The target was the glycine cleavage system H protein.

Target sequence: MEENTMSETRYTTDHEWARSEEDGIATIGITEFAQEQLGDIVFVDLPETGSIFDAGEEIAVIESVKAAAELNTPLTGEIVEVNEELADSPELVNESPTDEGWFCKIQMSELSEFDALMDEQQYEDYTSNLE

Starting nanobody, numbered sequentially along the chain: QVQLQESGGGLVQPGGSLRLSCAASLFTLGFIAMSWVRQAPGEGREWVSDIRPFGGRTFYADSVKGRFTIARDNVKNTLYLLMDSLKSDDTAVYYCARLGWVPEIGRWVVPEHWGQGTQVTVSS

The predicted pose of the binder on its target:
């Protein structure tokens, strides 16, 4: 009975989160801090399933009442799922950024990229210095 | 209150390099589109470069493309303009600016308010 074999969440300085799932798949979204700064999200343009990206490449576009921005993947791999609910309900990103407001799932081709991302404590320290 | 503070200007010879800095306070640079603009003596203001929030897509005026690089350091909350291969025509006061998003026209626009800027002088 393996304990703590469940998901782990990591973060970037661009306020993306990535959560490891099973079988080398990670879920990607934006943090609570990011959605607060962006304000009301009105549109999200998601990647196509099957698309392949290198870490650092643009995978999504976000528009809010006060910003338009591009979301880059922190991880190299293939998009295996997108959150289609964001097309009709982009406000899920505001309401539940780390849960229902996820953007896409990526099949990681370079697992060490995940280990290089910040853990929760590092991200909390980073954002506390911004405020 | 001062939200943006430019620095790093100076006197440099043609072909030289400078790095301008723009320290932000009271807001987080990573969520705001930022711009560099310059104004030479007796001229109107000229757009130089933009950087978008998050992914940081960058845009450059043709007059500086290939010579200037806009960059953002989210840890230091600082915007940079790296200027290489400087020419006398680059002589100007350089300003950083926080852009405003206008969803009705789908554009980032430069607000009317500016800081003090930093002087760059390129002369032999």
């Amino acid at each position: 009975m393996e304990e703590n074999t469940m998901s782990e969440t990591r973060y970037t300085t661009d306020h993306e989160w990535a959560r490891s799932e099973e079988d080398g798949i990670a879920t990607i979204g934006i943090t609570e801090f990011a959605q607060e700064q962006l304000g009301d999200i009105v549109f999200v343009d998601l990647p196509e399933t099957g698309s392949i990206f290198d870490a650092g490449e643009e995978i999504a576009v976000i528009e809010s009442v006060k910003a338009a921005a591009e979301l880059n993947t922190p991880l190299t791999g293939e998009i295996v799922e997108v959150n289609e609910e964001l097309a009709d309900s982009p406000e899920l990103v505001n309401e539940s950024p780390t849960d229902e407001g996820w953007f896409c799932k990526i099949q990681m081709s370079e697992l060490s990229e995940f280990d290089a991302l910040m853990d929760e404590q590092q991200y909390e320290d980073y954002t506390s210095n911004l405020e | 209150q001062v939200q943006l503070q430019e620095s790093g200007g100076g006197l440099v010879q043609p072909g030289g390099s400078l790095r301008l800095s723009c320290a932000a306070s009271l807001f987080t640079l990573g969520f705001i589109a930022m711009s560099w603009v310059r104004q030479a003596p007796g001229e109107g203001r000229e757009w130089v470069s933009d950087i978008r929030p998050f992914g940081g897509r960058t845009f450059y005026a043709d007059s500086v493309k290939g010579r200037f690089t806009i960059a953002r350091d989210n840890v230091k909350n600082t915007l940079y303009l790296l200027m290489d291969s400087l020419k006398s025509d680059d002589t100007a006061v350089y300003y950083c600016a926080r852009l405003g998003w206008v969803p009705e026209i789908g554009r980032w626009v430069v607000p009317e308010h500016w800081g003090q800027g930093t002087q760059v002088t390129v002369s032999s």

All structures and binding outcomes described here came from computation, and none was measured in an experiment.

The first step made the mutation Arg57→Asn in CDR2 of the nanobody, and the variant scored about level with the starting design. Arg57 had formed a salt bridge with the target's Glu58 and rested against its Glu70. The shorter, neutral asparagine still reached Glu58 through a hydrogen bond, and the binder's Asn74 gained a hydrogen bond to target Tyr126. A polar partner for Glu58 therefore seemed sufficient, even without a positive charge. The starting design remained the template, the best design so far and the basis for the next mutation.

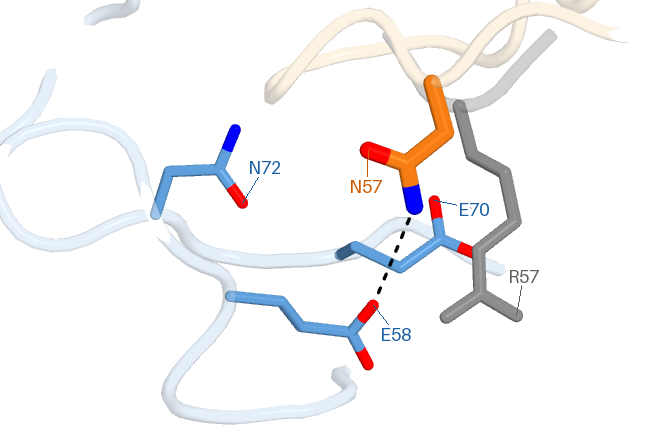
Arg57→Asn is shown with the old side chain in gray, the new one in orange, and target residues Glu58, Glu70 and Asn72 in blue. Each close-up shows one of several predicted models, with close polar atoms joined by dashes; some don't hold up in repeat predictions, and the text doesn't count them.

In the second step, Trp101→Tyr in CDR3 was computed to be unfavorable. The broad indole ring had lain against Lys66, Ala67 and Ala68 of the target. Tyrosine offers a smaller surface, which may have mattered, but the variant could not be placed on the target reliably, so its contacts were unknown. Trp101 was retained.

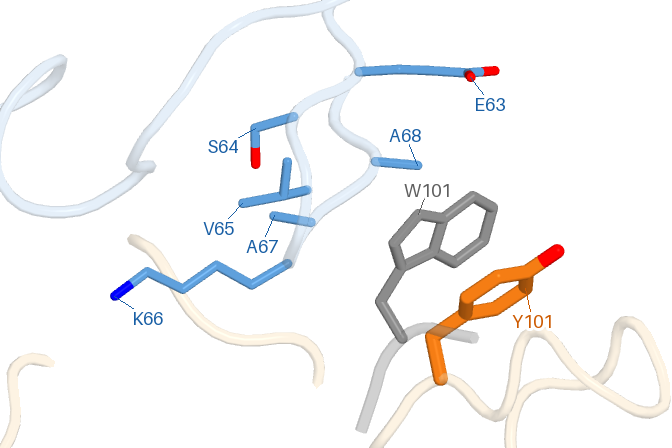
Trp101→Tyr is shown beside target residues Glu63 to Ala68, with the variant laid onto the template's pose.

Next came Phe54→Asn in CDR2, and this variant was predicted to bind far more weakly. The phenyl ring had covered a nonpolar patch formed by the target's Ala34, Leu38 and Ala69. With asparagine, no dependable binding arrangement emerged. A small amide that favors water or hydrogen-bonding partners was probably a poor match for these hydrocarbon side chains, and the template was left unchanged.

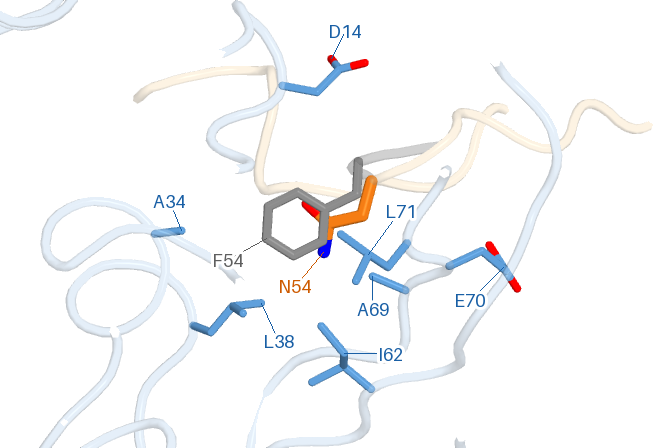
Phe54→Asn is superimposed on the template's pose, among target residues including Ala34, Leu38, Ala69 and Leu71.

The fourth step, Ile32→Phe in CDR1, scored above the template. Neither side chain made lasting contact with the target, so the contacts did not explain the gain. One possibility is that the larger ring supported the loop carrying the binder's Phe31, which lay directly against the target. The Phe32 variant became the template.

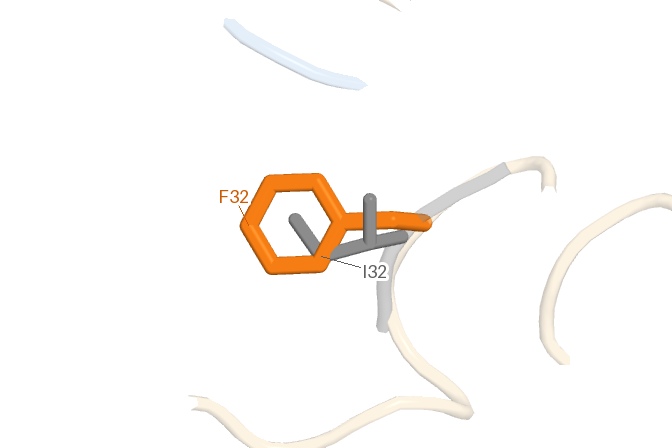
Ile32→Phe is shown with no target residue near enough to be drawn.

Pro103→Asp in CDR3 followed and was computed to be strongly unfavorable. Pro103 had only grazed the target's Val65, yet the aspartate variant had no well-defined position on the target. Because proline restricts the backbone, it may have served mainly to shape CDR3. Adding a negative charge near an acidic target could also have contributed. The proline stayed.

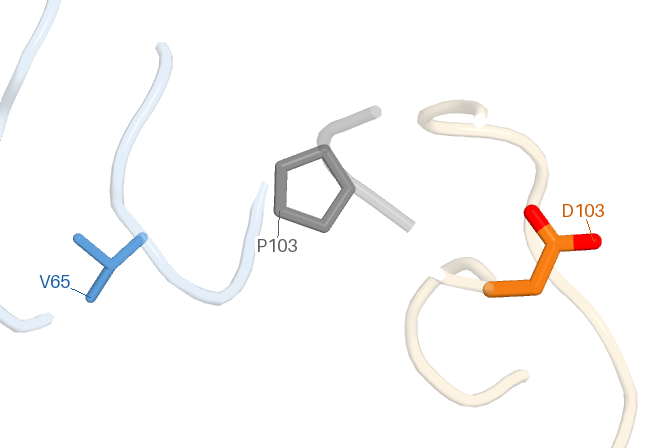
Pro103→Asp is shown near target Val65, with the variant placed on the template's pose.

At the sixth step, Phe54→Leu in CDR2 gave a variant predicted to bind far more tightly. In the template, Phe54 had touched the target's Leu38, Ala69 and Leu71. Leucine kept the contacts with Ala69 and Leu71, while the framework residue Asn74 of the binder settled against target Tyr126. These modest changes did not fully account for so large a gain. Taken with the asparagine result, they suggested that the site needed a nonpolar side chain and accommodated a compact, branched one better than a flat ring. Leu54 joined Phe32 in the template.

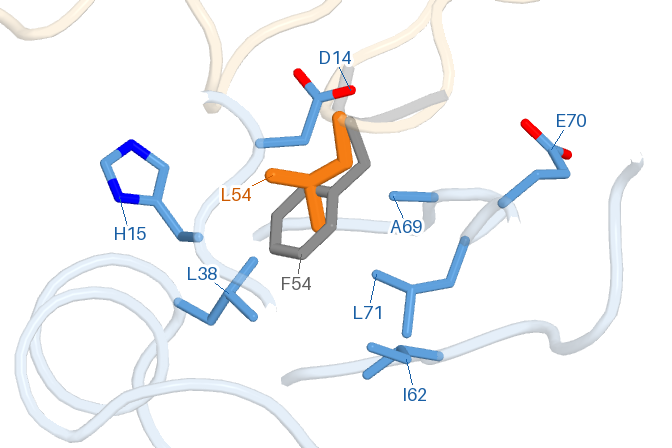
Phe54→Leu is shown among target residues including Leu38, Ile62, Ala69 and Leu71.

The seventh step tested Arg57→Phe in CDR2, which scored far below the new template. Phenylalanine still leaned on the target's Glu70, but the salt bridge to Glu58 was gone and no hydrogen bond replaced it. Asparagine had kept a polar link to Glu58 and had been tolerated, so that link appeared more valuable than contact with Glu70. Arg57 was kept.

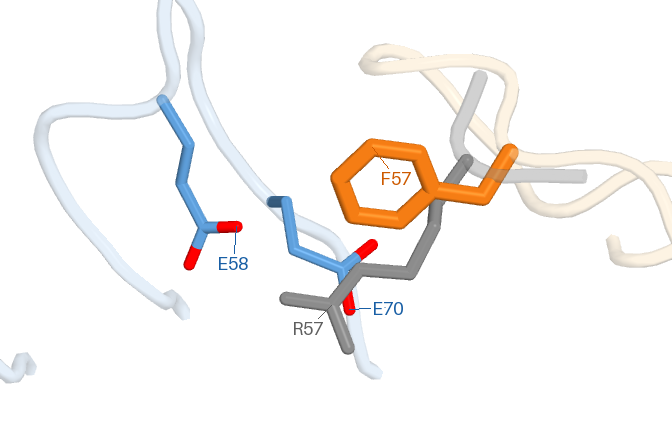
Arg57→Phe is shown beside target Glu58 and Glu70.

With Gly55→Ile in CDR2, the nanobody was predicted to bind much more weakly. The backbone of Gly55 had been hydrogen-bonded to the backbone of Glu70 and to Asn72, along a strand of the target. The isoleucine variant yielded no trustworthy model of the complex. Backbone pairing requires a close approach, and a bulky side chain may have obstructed it or disfavored a loop conformation accessible to glycine. The mutation was not carried forward.

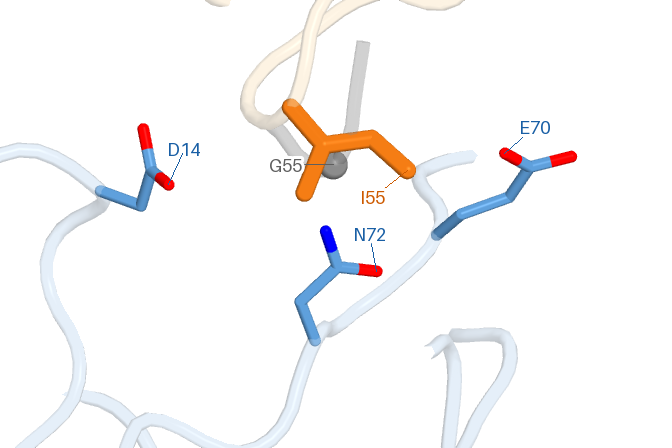
Gly55→Ile is shown with target Asp14, Glu70 and Asn72.

The ninth step, Pro53→Gln in the same loop, was computed to be highly unfavorable. The proline ring had sat against the target's Ala69, whereas the placement of the glutamine variant was uncertain. A flexible, polar side chain plausibly sacrificed both a small nonpolar contact and the rigidity that positioned the neighboring CDR2 residues. The template kept Pro53.

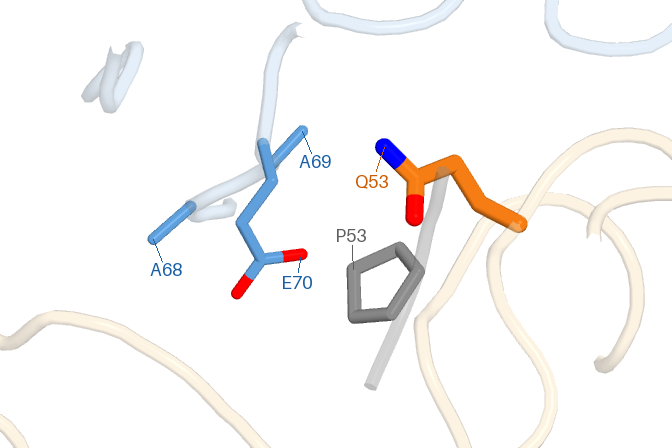
Pro53→Gln is shown next to target Ala68, Ala69 and Glu70.

The tenth step applied Trp101→Tyr to the template carrying Phe32 and Leu54, and predicted binding was essentially unchanged. Here Trp101 had lain along the target's Lys66, Ala67 and Ala68 and donated a hydrogen bond to the backbone of Ser64. Tyrosine lost that bond but preserved the packing, and the binder's Leu54 gained contact with target Leu38. The same mutation had been unfavorable in the second step, so its effect depended on the background, perhaps because a better-seated binder could tolerate a smaller ring. With no gain, Trp101 remained.

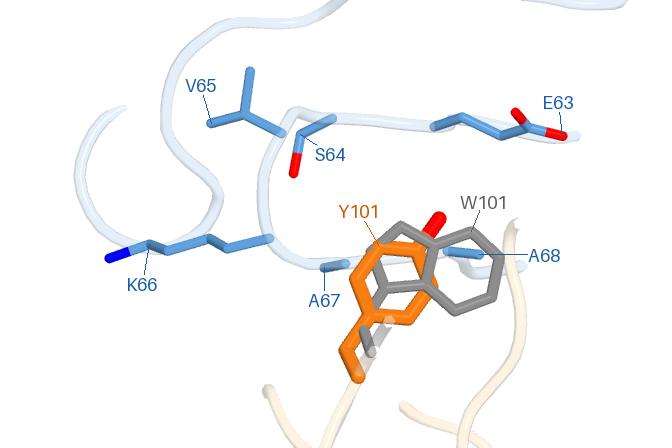
Trp101→Tyr is shown along the target segment from Glu63 to Ala68.

Arg52→Lys in CDR2, the eleventh step, scored far below the template. Arg52 had made a salt bridge with the target's Glu70, which lysine scarcely reached. The losses spread further: the binder's Gly55 no longer paired with the Glu70 backbone, its Arg72 lost a salt bridge to target Asp14, and its Trp108 lost a hydrogen bond to the backbone of target Ala68. Positive charge alone was apparently insufficient, and the longer reach and forked guanidinium group of arginine may have held the wider interface in register. Arg52 was retained.

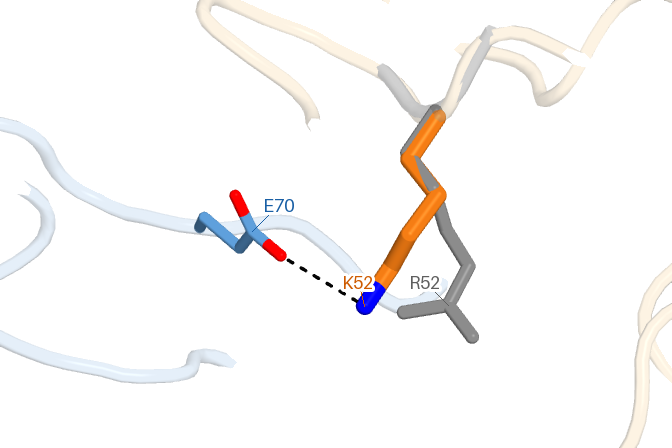
Arg52→Lys is shown with target Glu70.

In the twelfth step, Trp108→Met in CDR3 was computed to be very unfavorable. Tryptophan had rested on the target's Ala67 while hydrogen-bonding to the backbone of Ala68. Methionine, which has neither a ring nor a side-chain NH donor, made no persistent contact. The binder's Arg52 gained packing against target Ala68 and Glu70, and its Leu54 against target Leu38, but these additions evidently did not compensate. The template was unchanged.

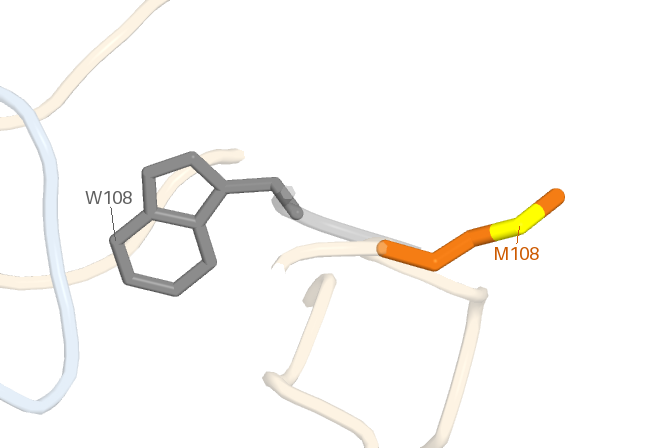
Trp108→Met is shown with the template laid onto the variant's pose and no target residue close enough to be drawn.

The next mutation, Trp101→Met in CDR3, gave a nanobody predicted to bind far more weakly. Methionine touched only the target's Ala67, giving up Lys66, Ala68 and the hydrogen bond to Ser64. Elsewhere, the binder's Arg52 and Leu54 gained packing against target Glu70 and Leu38, respectively, while its Asn74 lost contact with target Tyr126. Since tyrosine had been tolerated in this template without the Ser64 bond, the important feature was probably a broad aromatic face. Trp101 stayed in place.

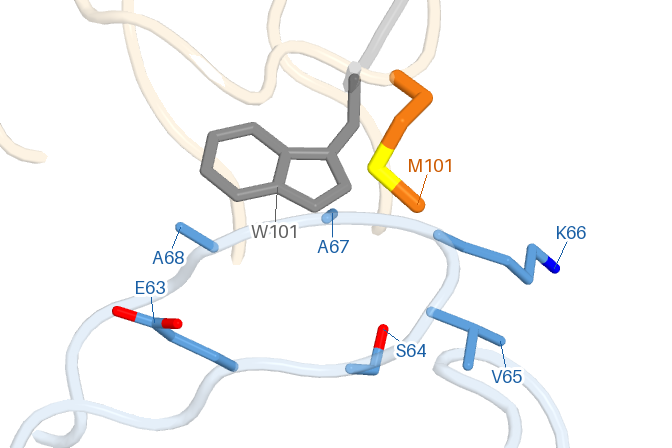
Trp101→Met is shown with target residues including Ser64, Lys66, Ala67 and Ala68.

The fourteenth step introduced Phe31→Pro in CDR1 and scored far below the template. Phe31 had nestled among the target's His15, Phe33, Ala34, Gln37 and Leu38, a largely helical surface. No convincing orientation was found for the proline variant. Proline was probably too small to cover this surface and may also have distorted the loop, and Phe31 was kept.

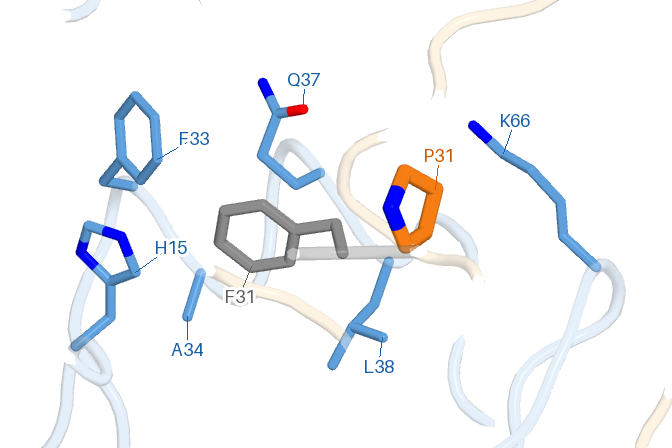
Phe31→Pro is shown among target residues including His15, Phe33, Ala34, Gln37 and Leu38.

In the fifteenth step, Gly55→Leu in CDR2 was computed to be strongly unfavorable. Glycine had supplied backbone hydrogen bonds to the target's Glu70 and Asn72, while the leucine variant could not be positioned with any certainty. Leucine branches farther from the backbone than isoleucine does, yet it fared similarly, suggesting that the difficulty lay in added bulk or in the loss of glycine's conformational freedom. Gly55 remained.

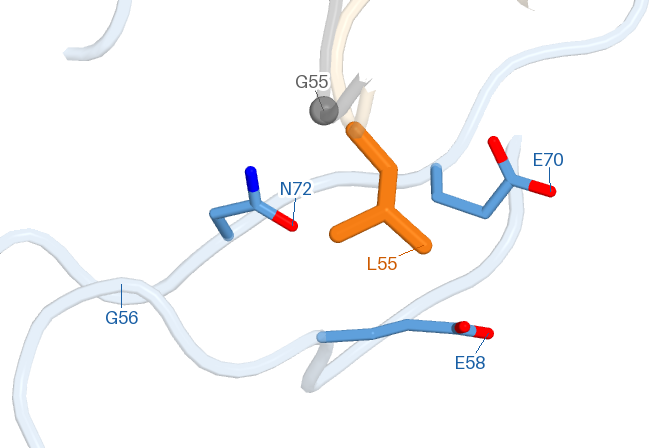
Gly55→Leu is shown near target Gly56, Glu58, Glu70 and Asn72.

The best design overall carried Ile32→Phe and Phe54→Leu, and it was predicted to bind far more tightly than the starting nanobody, through a confidently modelled interface.

Final sequence: QVQLQESGGGLVQPGGSLRLSCAASLFTLGFFAMSWVRQAPGEGREWVSDIRPLGGRTFYADSVKGRFTIARDNVKNTLYLLMDSLKSDDTAVYYCARLGWVPEIGRWVVPEHWGQGTQVTVSS

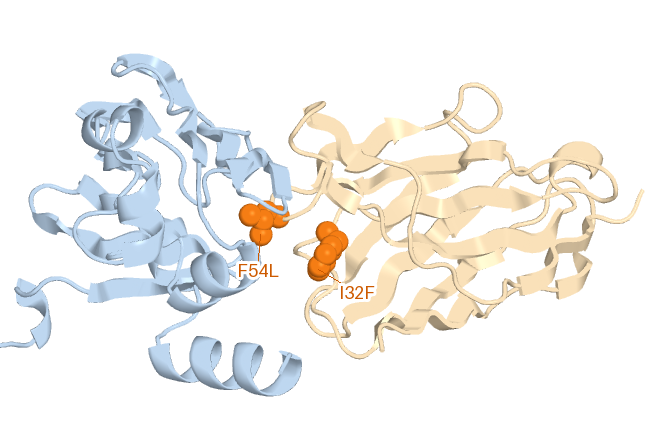
The whole final complex is shown with the target in pale blue, the binder in pale orange, and the side chains of Phe32 and Leu54 as orange spheres.

Against this target, the predictions favored a CDR2 fitted closely to the strand around Glu70. That meant arginine at binder position 52 for the salt bridge, proline at 53 against target Ala69, a compact nonpolar leucine at 54, and glycine at 55 for backbone pairing. Position 57 needed a polar partner for target Glu58, with arginine and asparagine scoring alike in the starting background.

In the other loops, the predictions favored aromatic side chains: Phe31 on the helical surface, Phe32 beside it without steady target contact, and Trp101 and Trp108 around target Ala67 and Ala68. Tyrosine was acceptable at 101 only in the improved template, and proline was much preferred to aspartate at 103. The modelled interface also joined the binder's Thr28 to target Leu130, Arg72 to Asp14, Asn74 to Thr13, Asp14 and Tyr126, and Val75 to Tyr126, although no mutation tested those positions. The changes to avoid, by these predictions, were bulk at 55, a small polar residue at 54, a nonpolar ring at 57, lysine at 52, glutamine or aspartate in place of the prolines at 53 and 103, respectively, and loss of the aromatic ring at 31, 101 or 108.